A binder for this bacterial SH3 domain-containing protein faces a chemically mixed surface. Exposed tryptophan, leucine and valine side chains lie among arginines and aspartates, so it has to cover nonpolar patches without stranding charges away from water.

The target sequence is: MADPQNRERFELRRQSDALVYVFVRRARPDGTVGYQRQDQDLWIEHRPDWGWVAWDPESGSCTGRPWNVLPADQGDHPPEGDWVSRKGAKSYVYRLVYVS

The starting design, an 86-residue helical minibinder, is: MRRRERRERRRRLRRAVKKVKRVLKKARKEIKRLKKEGKLTPEVLRKIRRKALRKVRKIVEEEKVGGGLIDQVSFYFDAIFRSSFQ

The predicted pose of the binder on its target:
């Protein structure tokens, strides 16, 4: 069996239902590396002083992040565990899990 | 030069994070105690949040880091609010 410590893709598994989004590691036009949602042009990206975040360029704001891992503790990849979305009045909890 | 700026920013961020962790630890302890006593209300939690955010803003200004930590602390309290009152 091949090496399981692969960070090429992860799932965001919504905890309120069975919804799953898949993100794939890709180079961005600016030369940085991020994770793009497979079904939509939506990214989880590393931003200085913000850490790994889902970023909405239209509103200029963070729409999702790890809820209890501060930016300096996150390292070079989005941390596994609970992520919280924030978009308007709605908020969902996801579990971020790397998959092979 | 750009490498030195990145290292300096990282060092400032680490110092800021260490201080913010202390602020959040104190807030968590107070919230946990109030929950145990049956005294945690939305108003009390908002008061704790405001106090914590004032301290975090001072830290961010002092350490010359961006607003990402303020946003992170805001997300942290939003999650506590939802888990406490839903």
């Amino acid at each position: 069996m091949a090496d399981p410590q692969n960070r090429e893709r992860f799932e965001l598994r919504r905890q309120s239902d069975a919804l799953v989004y898949v993100f794939v590691r890709r180079a961005r036009p600016d030369g940085t590396v991020g994770y793009q949602r497979q079904d939509q042009d939506l990214w989880i990206e590393h931003r200085p002083d913000w850490g790994w975040v889902a970023w909405d360029p239209e509103s200029g704001s963070c729409t999702g992040r790890p809820w209890n891992v501060l930016p300096a503790d996150q390292g070079d990849h989005p941390p596994e565990g609970d992520w919280v979305s924030r978009k308007g009045a709605k908020s969902y909890v996801y579990r971020l899990v790397y998959v092979s | 030069m750009r490498r030195r700026e990145r290292r300096e920013r990282r060092r400032r961020l680490r110092r800021a994070v260490k201080k913010v962790k202390r602020v959040l630890k104190k807030a968590r302890k107070e919230i946990k105690r109030l929950k145990k006593e049956g005294k945690l209300t939305p108003e009390v939690l908002r008061k704790i949040r405001r106090k914590a955010l004032r301290k975090v803003r001072k830290i961010v200004e002092e350490e010359k880091v961006g607003g990402g930590l303020i946003d992170q602390v805001s997300f942290y309290f939003d999650a506590i609010f939802r888990s406490s009152f839903q």

Its first and third helices supply most of the interface. Every structure and binding effect here is a computer prediction, not a measurement. Each mutant is made from the best design so far and compared with it.

G68A with D71G, both early in helix 3, ranks far lower than the start. Beforehand, the binder's G68 backbone hydrogen-bonds to target R65, while D71 rests on target W50 and forms salt bridges with R65 and R86. The mutant has no reliable bound structure. Losing the carboxylate could explain that, as could crowding by the added methyl group.

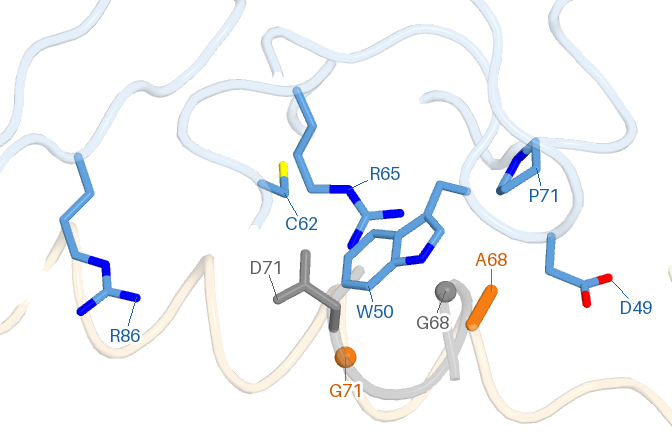
D71G and G68A near target W50, R65 and R86, with old side chains gray, new ones orange and target residues blue. Each close-up shows one of several predicted models, with close polar atoms joined by dashes; the discussion ignores those that don't recur across predictions.

L69I with F75D is predicted to bind far worse. In helix 3, L69 touches target P71, and F75 lies across target strand residues C62, G64, R65, V84 and R86. Replacing a broad ring with a small acid looks the harsher mutation, although the two are not separated here.

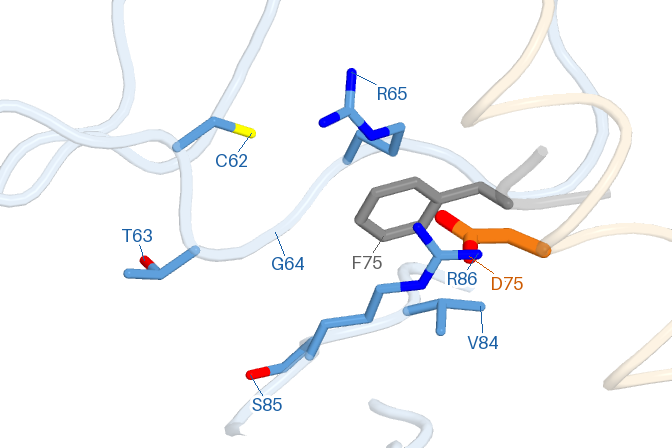
F75D beside target C62, G64, R65, V84 and R86.

S83R, near the end of helix 3, comes out ahead in the prediction. The serine has no stable partner, whereas the arginine lies against target W67 and forms a salt bridge with target D82. Its length and charge probably suit this pairing of ring and acid. Binder R9 loses its contact with target P48, and S83R is carried forward.

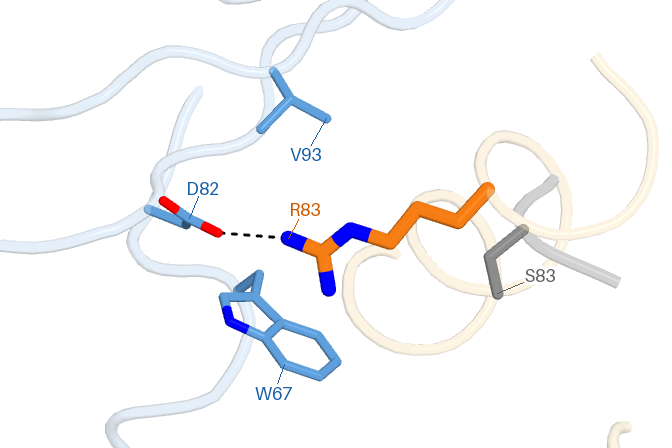
S83R with target W67, D82 and V93.

Q72E brings a predicted loss. From helix 3, the glutamine hydrogen-bonds to target R65 and to the backbone of P66 and W67. Glutamate keeps the packing on target R65 and L70 and pairs with R65, but its backbone bond goes to target N68, which binder R28 now also reaches. Binder G68 and D71 lose their bonds to R65, and L13 leaves target A72. The new salt bridge apparently cannot repay the disturbed network.

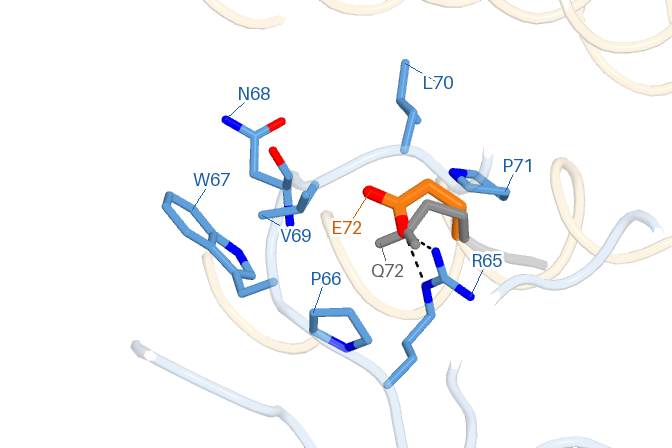
Q72E among target R65, P66, W67, N68 and L70.

D71W falls far behind in the prediction. It removes the acid that bridges target R65 and R86, and no credible complex emerges. An indole cannot balance those charges and may be too large to fit beside target W50.

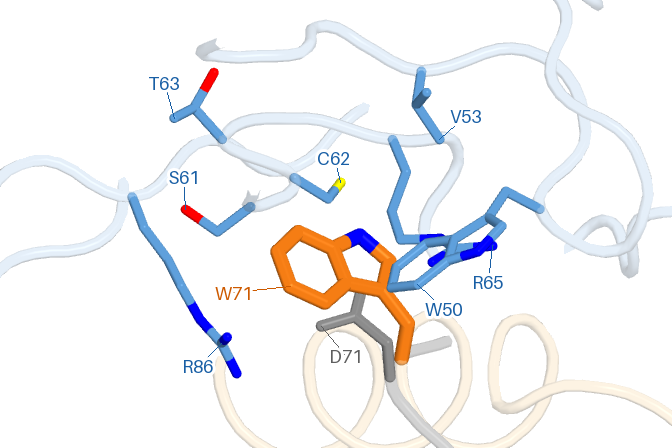
D71W laid onto the earlier design's pose, near target W50, R65 and R86.

R9K with D71E is computed to be strongly unfavorable. Both mutations preserve charge, at positions paired with target D49 and with target R65 and R86, respectively. The binder nevertheless cannot be placed with confidence, which suggests that side-chain shape or reach matters at one or both sites.

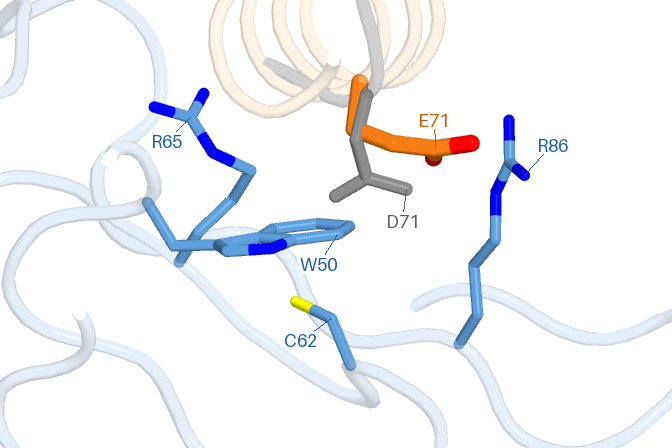
D71E with target W50, C62, R65 and R86.

L13R, in helix 1, ranks much lower. The leucine sits against target D49 and A72. Arginine might seem a natural partner for that aspartate, but the model settles on no bound arrangement, perhaps because this spot suits compact nonpolar packing.

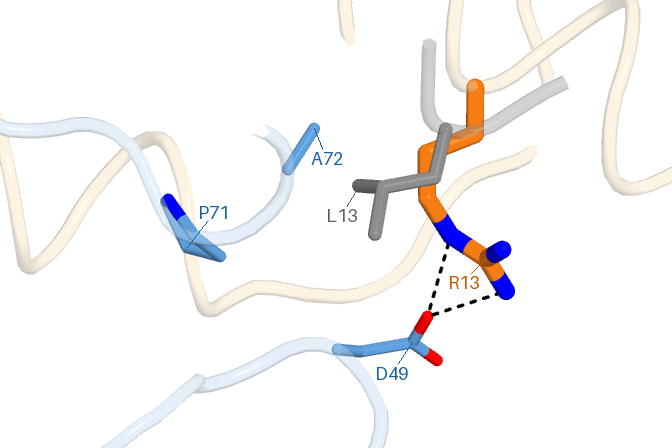
L13R beside target D49, P71 and A72.

V20I with F75W gives a large predicted loss. Binder V20 meets target L70, and F75 covers the target strands from C62 to R65, along with V84 and R86. Both replacements stay hydrophobic but add bulk, so either could overfill a close fit.

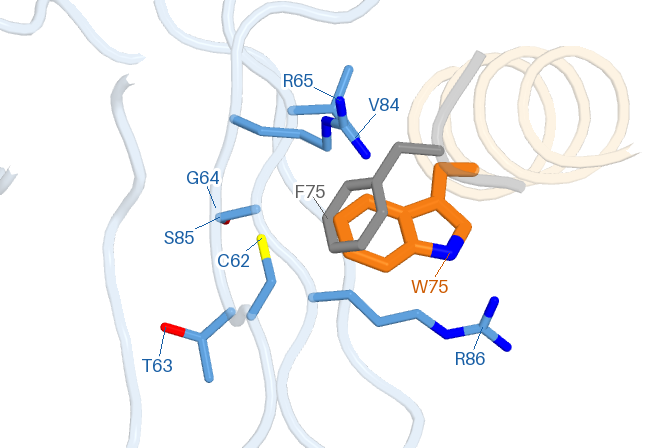
F75W over target C62 to R65 and V84 to R86.

R9W with D71F is predicted to bind much worse. Together they remove the salt bridges to target D49, R65 and R86. Aromatic rings can stack on arginine, but here they appear to be poor substitutes for complementary charges.

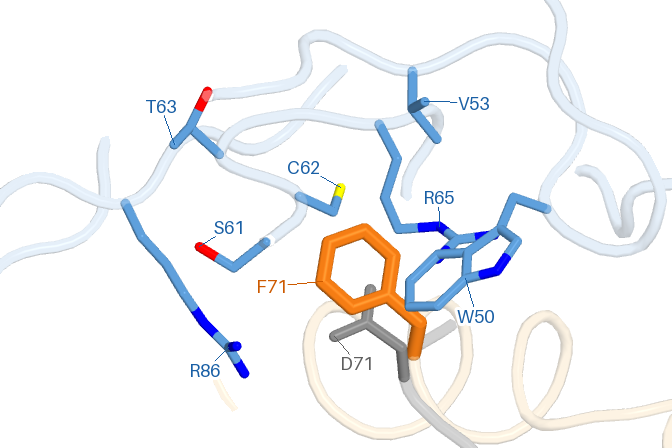
D71F superimposed on the earlier design's pose, with target W50, R65 and R86.

F75E comes out far behind in the prediction, this time with position 75 changed alone. Although target R65 and R86 are nearby, the acid yields no dependable pose. The phenylalanine probably serves to cover backbone and nonpolar atoms, where a carboxylate would be costly to bury.

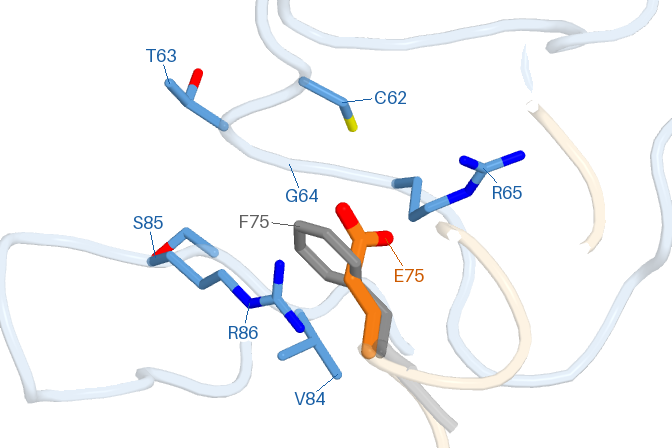
F75E laid onto the earlier design's pose, facing target C62, R65, V84 and R86.

G68I with F75D ranks far lower. The ring over the target strands is again exchanged for an acid, which may be explanation enough. Any further cost of a branched side chain where the binder backbone bonds to target R65 cannot be distinguished.

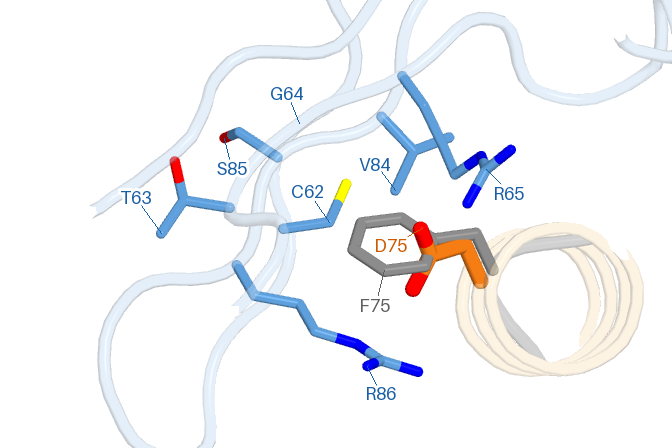
F75D overlaid on the earlier design's pose, near target G64, R65, V84 and R86.

Y76E is computed to be highly unfavorable. This helix 3 tyrosine leans on the target loop at W67 and N68, and with glutamate the binder's position becomes uncertain. The likely cause is the loss of a broad aromatic surface against the tryptophan.

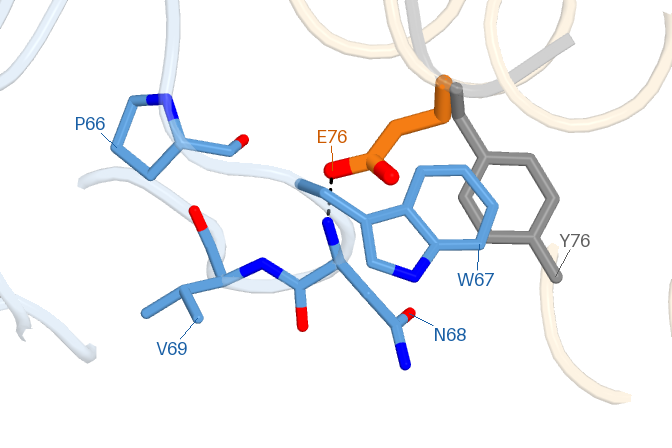
Y76E beside target P66, W67, N68 and V69.

D71I produces a large predicted loss. Isoleucine could in principle pack against target W50, but it offers no charge to R65 or R86. It is smaller than the aromatics tried here, so bulk alone seems an incomplete explanation.

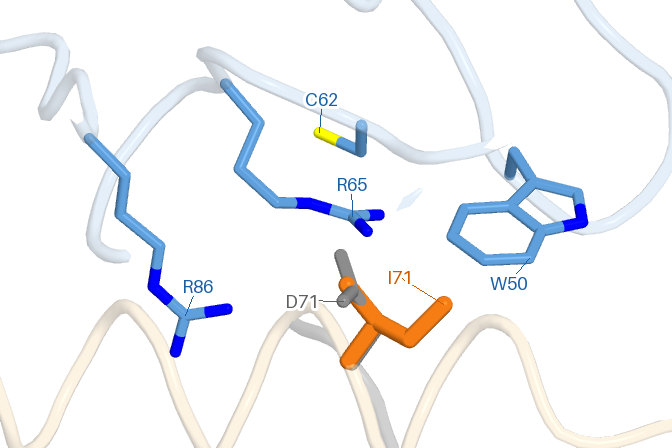
D71I placed on the earlier design's pose, with target W50, R65 and R86.

R28A, in helix 1, is predicted to bind better. The arginine only grazes target W67, and the alanine makes no lasting contact. Elsewhere, binder D78 gains a hydrogen bond to target S91 and binder R82 meets target V93, while the links from L13 to target A72 and from G66 to target D49 disappear. The binder may settle differently, but the local contacts do not explain the gain. R28A joins S83R in the best design so far.

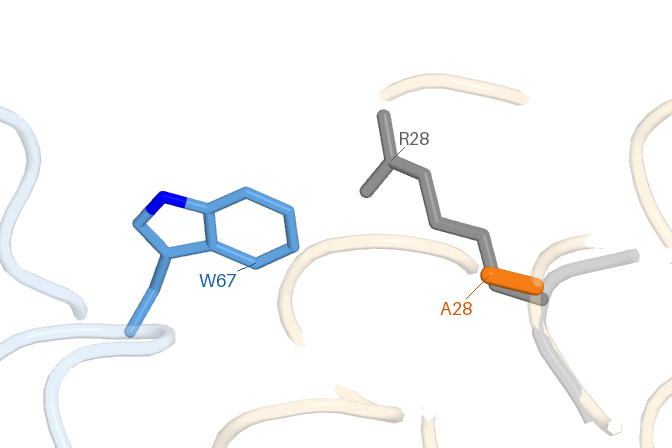
R28A near target W67.

D71E, on its own, ranks far lower. In this background the aspartate rests on target W50 and pairs with R65. One extra methylene leaves no trustworthy complex, implying that the position depends on reach as well as charge.

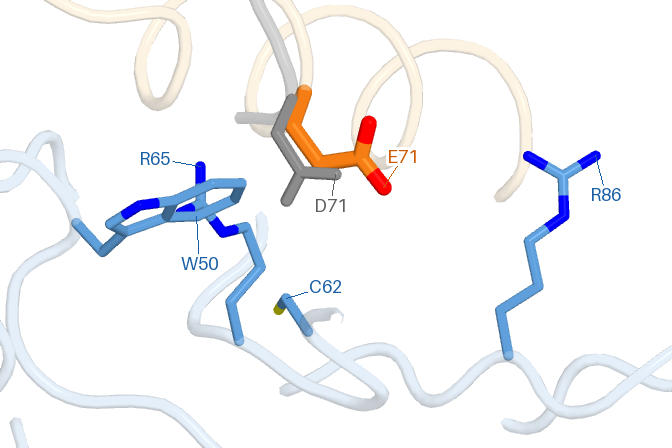
D71E among target W50, C62, R65 and R86.

Q72E, now in the presence of A28, is predicted to bind far worse. Glutamate lacks the amide that donates hydrogen bonds, the probable basis of glutamine's hold on the target backbone at P66 and W67. No alternative arrangement is resolved this time, possibly because binder R28 is no longer there to reach target N68.

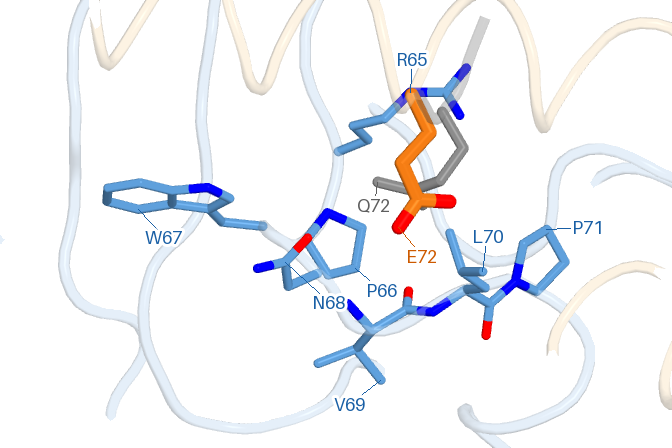
Q72E alongside target R65, P66, W67 and N68.

V17S with R82E delivers a large predicted gain. In helix 1, V17 packs against target L70 and A72; in helix 3, R82 bonds to the backbone of target S91 and touches V93. Both replacements only brush those partners. Binder L13 regains target A72, while L69 loses target P71. These contacts do not account for the gain, and neither mutation can be credited alone. Both are kept.

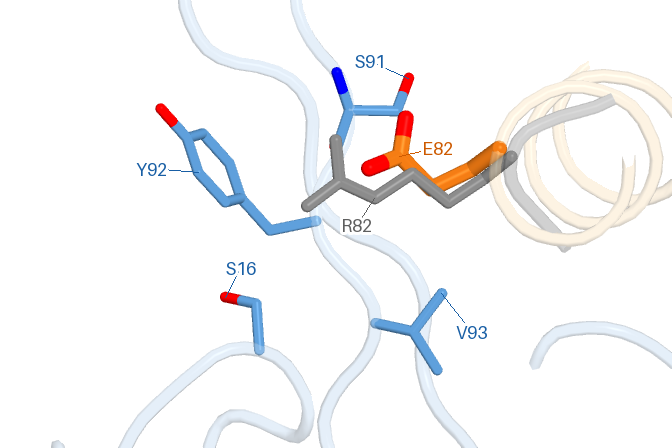
R82E near target S91, Y92 and V93.

L13E with K21F ends up far behind in the prediction. On helix 1, L13 touches target A72, while K21 lies along target L70 and pairs with D73. The mutations put charge on a nonpolar contact and remove a salt bridge, and either could be why no convincing pose remains.

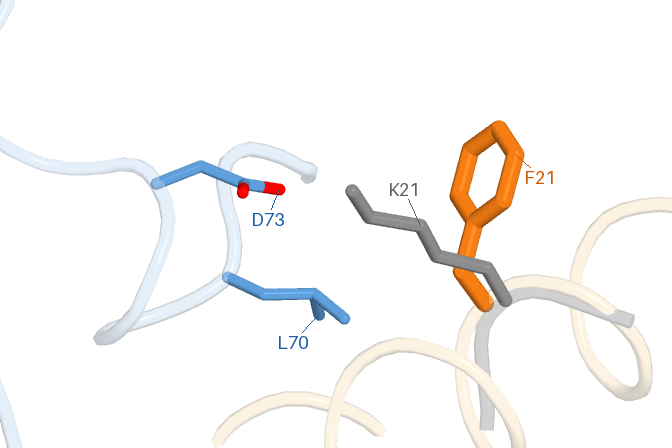
K21F laid onto the earlier design's pose, beside target L70 and D73.

The best design overall carries V17S, R28A, R82E and S83R, ranks far higher than the start, and has a confidently modelled interface: MRRRERRERRRRLRRASKKVKRVLKKAAKEIKRLKKEGKLTPEVLRKIRRKALRKVRKIVEEEKVGGGLIDQVSFYFDAIFERSFQ

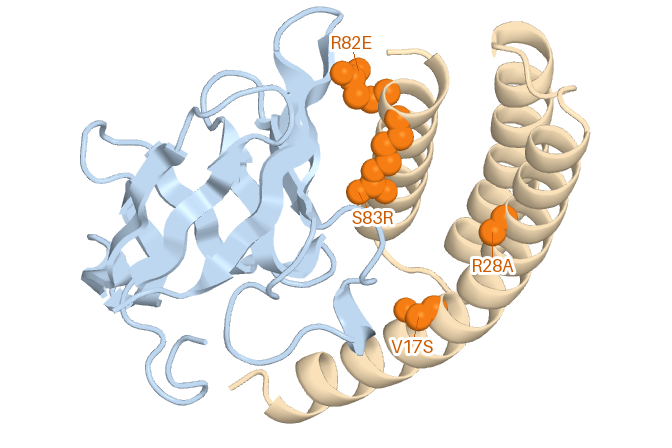
The whole final complex, with the target pale blue, the binder pale orange and side chains that differ from the start as orange spheres.

The predictions favor an interface built on helix 3. They call for a short acid at 71, beside target W50 and R65, and a glutamine at 72 to bond with the target's loop backbone. Phenylalanine suits the strand surface under position 75, tyrosine at 76 covers target W67 and N68, and arginine at 83 spans target W67 and D82. Binder S74 and D78 engage target R86, and A79 and I80 add packing on target W67, though none of these is varied.

On helix 1, the favored design has nonpolar L13 and V20 against target A72 and L70, and basic R9 and K21 opposite target D49 and D73. Alanine is preferred to arginine at 28, while S17 and E82 are supported only as a pair. The predictions argue against lengthening or neutralizing D71, placing acids at 72, 75 or 76, and putting charge at 13. Target arginines nearby are not, in these models, reason enough to add an acid.